Reading a nanobody interface with D-aminoacyl-tRNA deacylase

A tryptophan sits between a phenylalanine and a leucine on a strand of bacterial D-aminoacyl-tRNA deacylase, our target. This enzyme removes D-amino acids mistakenly attached to tRNA.

The target sequence is: MKALVQRVSEASVSVNGQIVGQIAAGLLVYVGLEKADQDADLEWLGRKVLGMRVFADEAGKMNLPLGERGLLLVSQFTHTGDLRRGQRPGFDSAMSVSQARIWWPRVISFFQTRHHQVATGEFQADMKVASINDGPATFWLDSYSRTADKSFSASSFDNP

The starting nanobody is: QVQLVESGGGSVQAGGSLRLSCAASGNVSSLRVMGWFRQGPGKEREGVASILTGSGRTYYTDSVKGRFTISQDNAKNTIYLQMNSLKPEDTAMYFCAGSLIYYEGDIIEGLFDYWGRGTQVTVSS

The predicted pose of the binder on its target:
Amino acid sequence: MKALVQRVSEASVSVNGQIVGQIAAGLLVYVGLEKADQDADLEWLGRKVLGMRVFADEAGKMNLPLGERGLLLVSQFTHTGDLRRGQRPGFDSAMSVSQARIWWPRVISFFQTRHHQVATGEFQADMKVASINDGPATFWLDSYSRTADKSFSASSFDNP
Amino acid sequence: QVQLVESGGGSVQAGGSLRLSCAASGNVSSLRVMGWFRQGPGKEREGVASILTGSGRTYYTDSVKGRFTISQDNAKNTIYLQMNSLKPEDTAMYFCAGSLIYYEGDIIEGLFDYWGRGTQVTVSS
Repeated sequence: MKALVQRVSEASVSVNGQIVGQIAAGLLVYVGLEKADQDADLEWLGRKVLGMRVFADEAGKMNLPLGERGLLLVSQFTHTGDLRRGQRPGFDSAMSVSQARIWWPRVISFFQTRHHQVATGEFQADMKVASINDGPATFWLDSYSRTADKSFSASSFDNP
Repeated sequence: QVQLVESGGGSVQAGGSLRLSCAASGNVSSLRVMGWFRQGPGKEREGVASILTGSGRTYYTDSVKGRFTISQDNAKNTIYLQMNSLKPEDTAMYFCAGSLIYYEGDIIEGLFDYWGRGTQVTVSS
């Protein structure tokens, strides 16, 4: 399971010119669901999103987690894109649409049971995402990075 | 699991140089960012330098820019901190750290999952 996380001063998702999800300050999270995803992948990714200390305290130091701030969740399979074999992205690791339709409510429920201010996009809709990246601050999470056991190498990392 | 072991600490006179090493073992290809932190006497721990293990791109706190250089040797799973023009205010315990989260820019302590035990650097005037 992959996520691209942006710290935002505001973000929204529109479908057919109507806002379907909106936050003020908080985290915009693009979630990429994958074929091999298990409950442990969601649990790791969800705990990292909720616990990452990327907000400034009173001294201006990045010491605070999400806290009371908004969380905007967007489903995004393009984060699983593989360009190692050409310029056309391959999505062989991406979860099927039918499986993703089952999994996406689980992702939402994980966050809604643990955080009060959760907004979402619309699954499979033609979404327009607007945001102000506050920093900029952008983070890449990959739940499968926990299991790798190889030397340091530029070729060992997938492109975001 | 990842293990981080620092070495190369010691005492040096002001204006001198030291090179710190941090050897990583275990699940090392999982590390997206590695860095150095320091904690001076009676001070909070602060970020010093970081490196993106994939691209080799580096970031520094302002107080060490132009004096310190972070580098990596992928074949040895090791990062280095070359410390030049050392000052008494550089006296601290230096910690190696590793993050599973890829990010660019500021050195954010809260994103680092793995920590070494530290190595002492003492700079005398």

All structures and binding outcomes here are computed, with no experiment behind them. Numbering runs sequentially along each chain rather than following an antibody scheme. Each design makes substitutions in the nanobody's binding loops (CDRs) and is compared with the parent sequence, the best one so far.

The starting nanobody has no reliable modelled placement, so its contacts are unknown. What is the expected outcome of Gly26Asn in CDR1 with Ile101Pro in CDR3? Probably diminished binding. The placement stays uncertain, leaving no contacts to explain why.

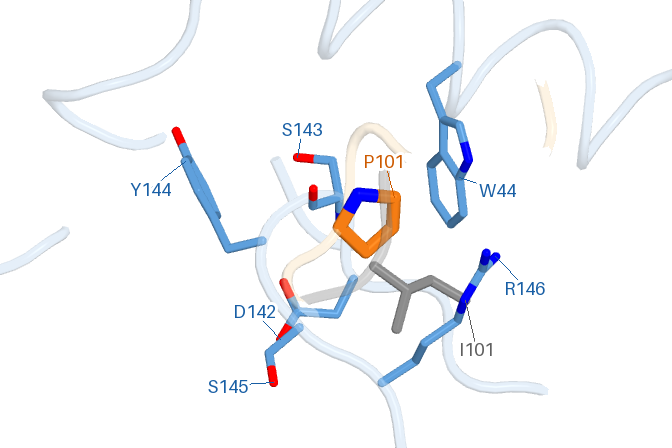
Ile101Pro near target Trp44 and Asp142 to Arg146, with the old binder laid onto the new pose, the old side chain gray, the new one orange and target residues blue. Dashes in these pictures mark polar contacts in a single prediction; the description keeps to bonds found in a majority of the models.

Can you judge whether Asn27Ile in CDR1 with Asp113Gly in CDR3, again without known contacts, makes a better or a worse binder? A worse one, by prediction. This design also fails to settle on the target, and both substitutions are dropped.

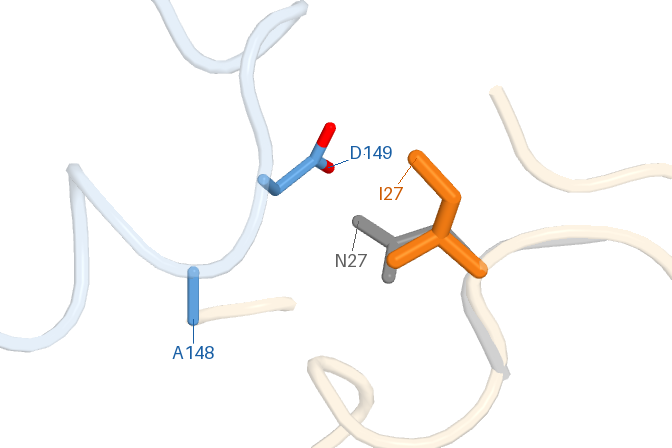
Asn27Ile near target Ala148 and Asp149, with the old binder laid onto the new pose.

Is it true that Arg32Lys in CDR1 with Tyr102Gly in CDR3, on the same unplaced parent, changes predicted binding very little? No, it improves greatly, and this becomes the parent sequence. Gly102 forms a backbone-to-backbone hydrogen bond with target Trp140, while Lys32 grazes target Ser145. Removing the tyrosine ring may let CDR3 lie against the target strand, although the two substitutions cannot be credited separately.

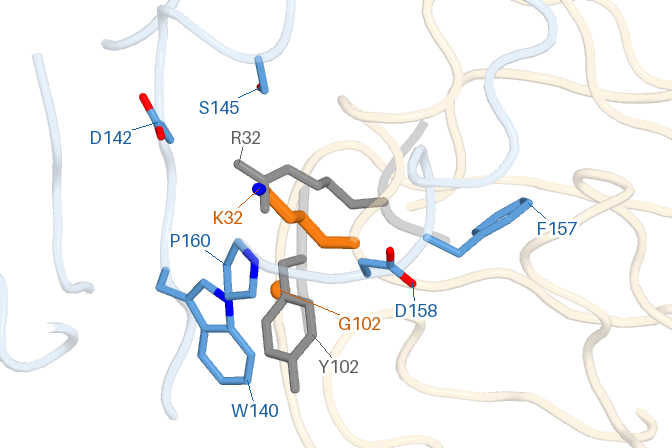
Tyr102Gly and Arg32Lys with target Trp140, Asp142 and Ser145.

Val28 in CDR1 brushes target Ser151, and Gly102 holds that backbone bond. Does Val28Thr with Gly102Met compromise predicted recognition? Yes, severely. The model no longer places the nanobody reliably. Methionine may crowd the close approach that glycine allows, though threonine could contribute.

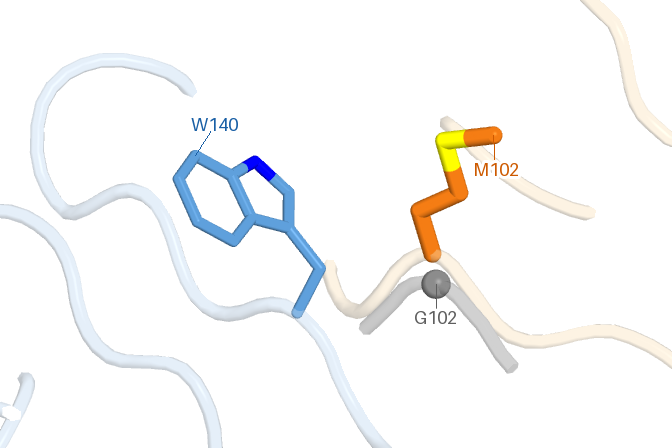
Gly102Met beside target Trp140.

Gly54 in CDR2 lightly touches target Phe157, and Asp113 forms a salt bridge with target Lys48. What should we expect from Gly54Glu with Asp113Ser? Probably much weaker binding. The placement becomes uncertain. Serine cannot supply the negative charge that paired with the lysine, and glutamate may fit poorly where glycine sat.

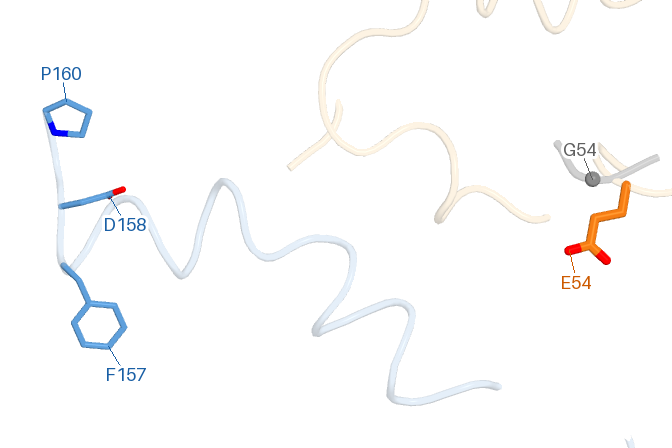
Gly54Glu near target Phe157, Asp158 and Pro160.

Asn27 hydrogen-bonds to the backbone of target Ser145, next to Val28 and its slight contact with target Ser151. Would Asn27Phe with Val28Ala make a better or a worse binder? Neither; the prediction stays comparable, and the parent is kept. Phe27 rests against target Ala148 and Asp149, while Ala28 has no lasting contact. The nanobody moves, and its Ile101 leaves target Met52, so the new packing may merely offset the losses.

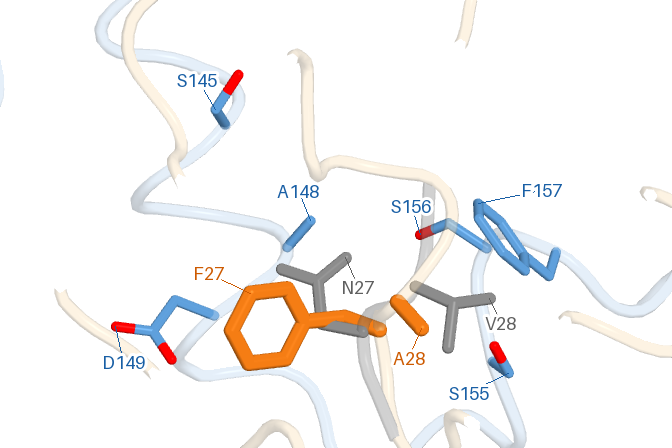
Asn27Phe and Val28Ala near target Ser145, Ala148 and Asp149, with the old binder laid onto the new pose.

Arg57 in CDR2 has no consistent partner, while Tyr103 in CDR3 lies against target Phe139. True or false: Arg57Lys with Tyr103Trp leaves predicted binding much the same? False; it improves, and both substitutions enter the parent sequence. The nanobody repositions, with Lys57 still unengaged and Trp103 against Phe139. The larger ring plausibly covers that hydrophobic side chain better, though its effect is not isolated.

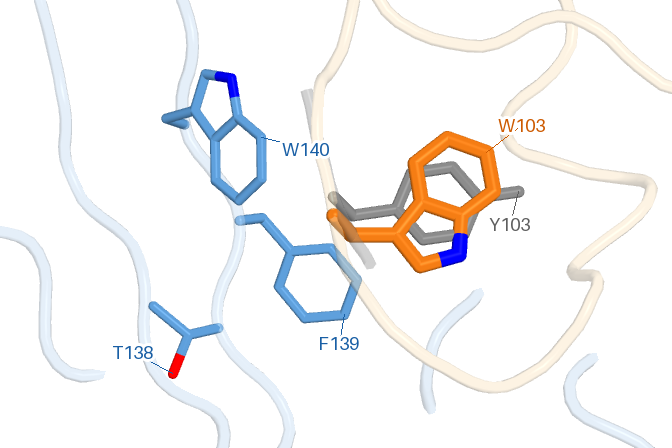
Tyr103Trp beside target Thr138, Phe139 and Trp140.

Ser55 in CDR2 makes no regular contact, and Gly110 in CDR3 just reaches target Arg53. Does Ser55Asp with Gly110Lys compromise recognition? No, predicted recognition improves, and this becomes the parent sequence. In an adjusted placement, Asp55 stays unengaged while Lys110 lies along target Arg53 and Asn63. Two positive charges now sit close together, but packing by lysine's long carbon chain may outweigh the repulsion.

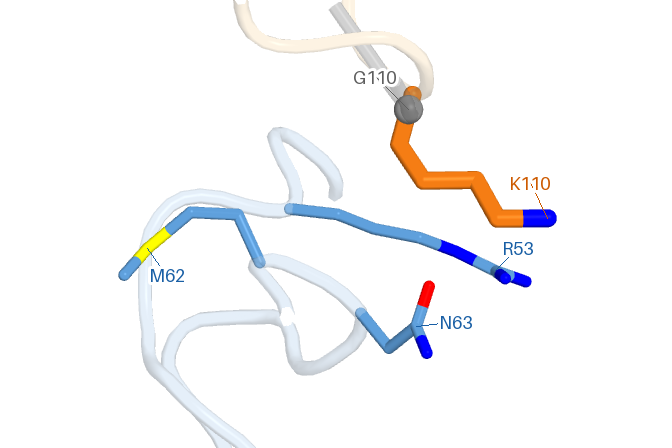
Gly110Lys with target Arg53, Met62 and Asn63.

Lys32 now grazes target Asp142 and Ser145, and Ile108 in CDR3 nestles against target Met62 and Phe139. What is the expected outcome of Lys32Tyr with Ile108Pro? Probably sharply diminished binding. Tyr32 presses on Asp142, but Pro108 keeps only Met62, and as the nanobody moves, its Leu111 loses target Met52. Proline's short, rigid ring may disrupt the hydrophobic face of CDR3.

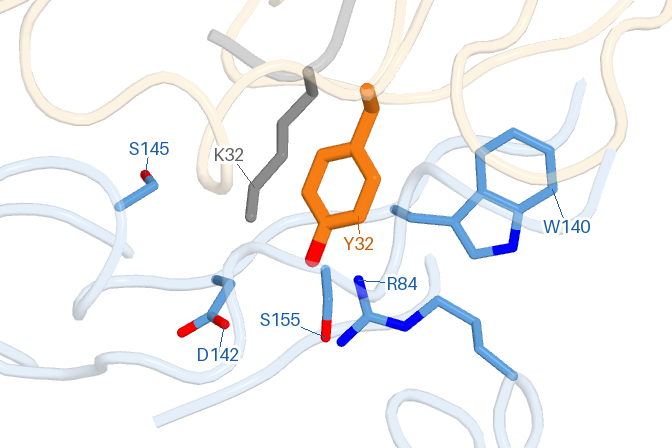
Lys32Tyr near target Trp140, Asp142 and Ser145.

Neither Val28 nor Asp55 holds a steady contact in this parent. Do Val28Leu and Asp55Val give a better or a worse binder? A worse one, in the model. Neither new side chain engages the target, and although the nanobody moves and its Leu100 gains target Ser145, the contacts do not explain the decline.

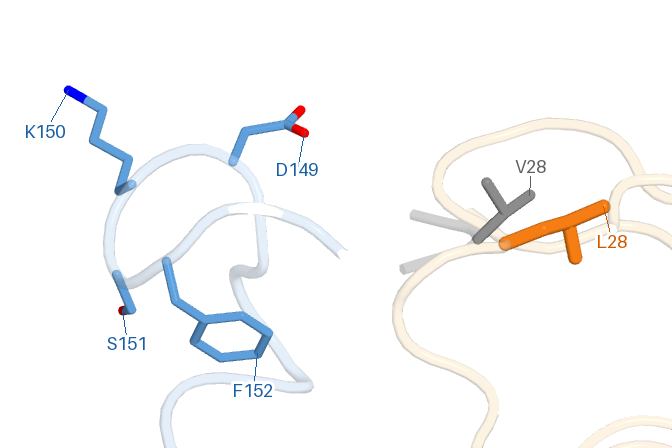
Val28Leu near target Asp149, Lys150, Ser151 and Phe152.

Leu31 in CDR1 has no regular partner, while Lys32 skims target Asp142 and Ser145. Is it true that Leu31Tyr with Lys32Leu makes little difference to predicted binding? No, it deteriorates greatly. The nanobody sits differently, with Tyr31 unengaged and Leu32 brushing target Trp140 and Ser145. Losing a positive charge near Asp142 may matter.

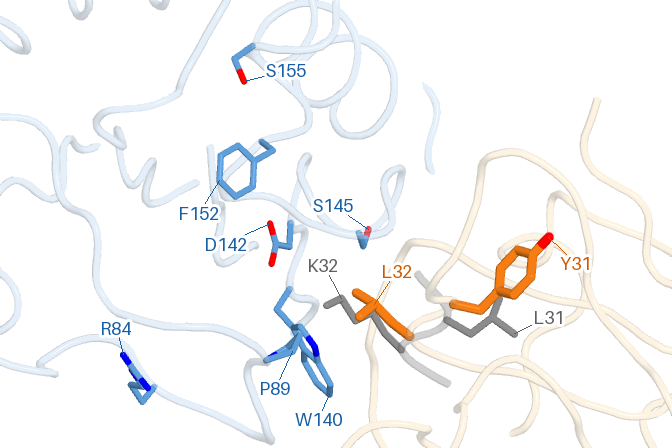
Leu31Tyr and Lys32Leu near target Trp140, Asp142 and Ser145.

Asn27 now lightly touches target Ala148 and Asp149, and Gly102 bonds to target Trp140. Does Asn27Asp with Gly102Arg compromise predicted recognition? Yes, badly. Asp27 skims target Arg146 and Ala148 to Lys150, and the nanobody's Ser30 gains a hydrogen bond to the backbone of target Ser145. Arg102 keeps the backbone bond and leans on Trp140, but the nanobody moves and its Leu52 and Glu104 lose that tryptophan. The arginine seems to displace them.

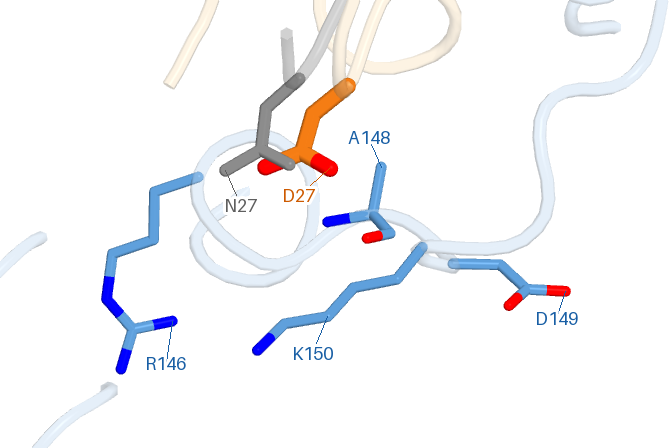
Asn27Asp near target Arg146, Ala148, Asp149 and Lys150.

What should we expect from Lys32Tyr with Gly102Lys, replacing the residues beside target Asp142 and Trp140 respectively? Probably diminished binding. Tyr32 only brushes target Asp142 and Ser145. Lys102 keeps the backbone bond and lies on Trp140, while the nanobody moves and Leu52 and Glu104 again come away. The repetition suggests that a long side chain here competes with its own neighbours for the tryptophan.

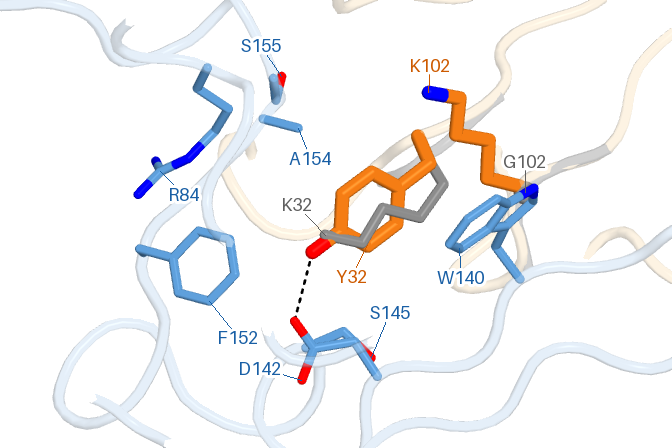
Lys32Tyr and Gly102Lys with target Trp140, Asp142 and Ser145.

Lys32 sits by target Asp142 and Ser145, and Glu104 in CDR3 rests on target Trp140. Would Lys32Glu with Glu104Gln make a better or a worse binder? A far worse one, by prediction. Glu32 gains a hydrogen bond to Trp140, and Gln104 preserves the packing. Placing a negative charge near Asp142 may be the cost, though the charge lost at 104 could also count.

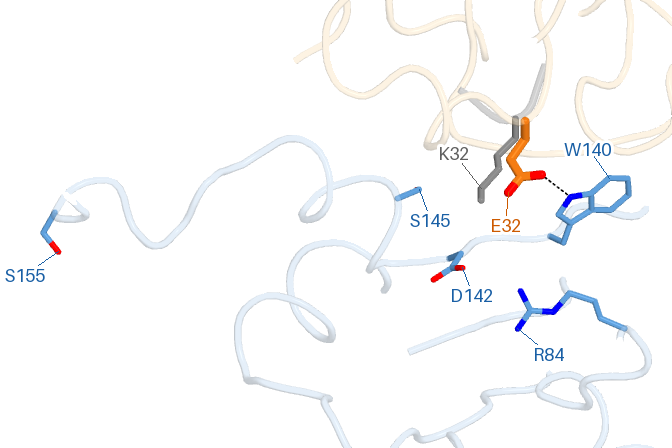
Lys32Glu near target Arg84, Trp140 and Asp142.

Gly102 and Glu104 both engage target Trp140, by backbone bond and by packing respectively. True or false: Gly102Leu with Glu104Asp changes predicted binding very little? False; it deteriorates greatly. No reliable placement remains. Leucine may crowd the tryptophan, while the shorter aspartate may fail to reach it.

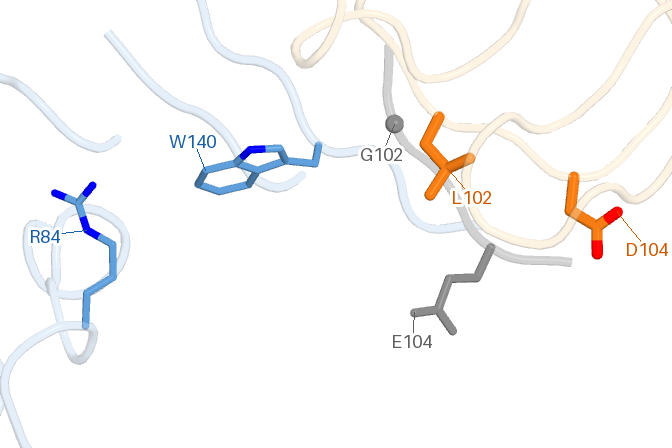
Gly102Leu and Glu104Asp near target Arg84 and Trp140.

Asp55 has no lasting contact, and Lys110 lies along target Asn63 and the like-charged Arg53. Does Asp55Gln with Lys110His compromise predicted recognition? Yes. The nanobody moves and Gln55 stays unengaged, while His110 hydrogen-bonds to both target residues and packs against Arg53 alone. Those bonds look attractive, so the contacts give no clear explanation; reduced packing or the loss of Asp55 may be responsible.

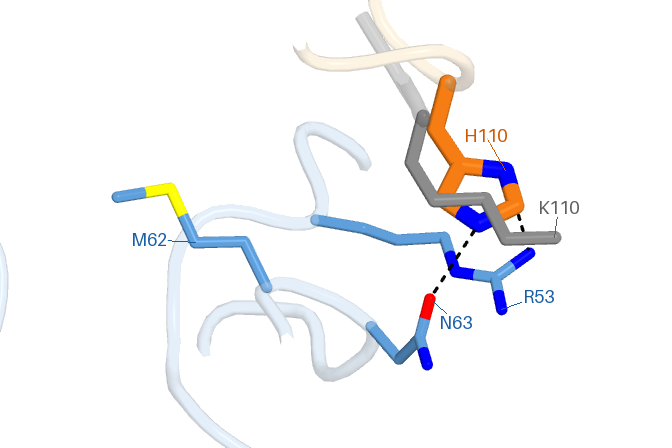
Lys110His with target Arg53, Met62 and Asn63.

The best design carries Arg32Lys, Ser55Asp, Arg57Lys, Tyr102Gly, Tyr103Trp and Gly110Lys. It has a confidently modelled interface and is predicted to bind far better than the start.

Its sequence is: QVQLVESGGGSVQAGGSLRLSCAASGNVSSLKVMGWFRQGPGKEREGVASILTGDGKTYYTDSVKGRFTISQDNAKNTIYLQMNSLKPEDTAMYFCAGSLIGWEGDIIEKLFDYWGRGTQVTVSS

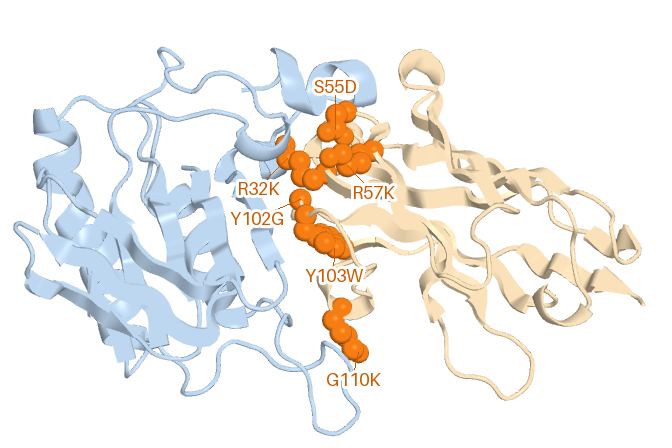
The final complex, with the target pale blue, the nanobody pale orange and side chains that differ from the start as orange spheres.

The predictions favor a CDR3 that lies against the target strand at Trp140. Glycine at nanobody position 102 makes the backbone bond and appears to leave room for the nanobody's Leu52 and Glu104 to pack on the tryptophan. Hydrophobic side chains do much of the rest: nanobody Ile101, Trp103, Ile108 and Leu111 surround target Phe139 and between them reach target Met52, Val54, Met62 and Leu141, while nanobody Leu100 meets target Trp44.

Around this core, the models favor acidic partners for the target's lysines, with Asp113 pairing with target Lys48 and framework Glu44 with target Lys61. They also favor lysine at 32 near target Asp142, and lysine at 110 along target Arg53 and Asn63. The nanobody's small Ser30 rests on target Ser145.

Because substitutions came in pairs, these individual preferences remain inferences. The predictions argue against bulk at 102, proline at 108, and removing the charge at 32 or 113. They also caution against valuing a new hydrogen bond without checking what is lost around it.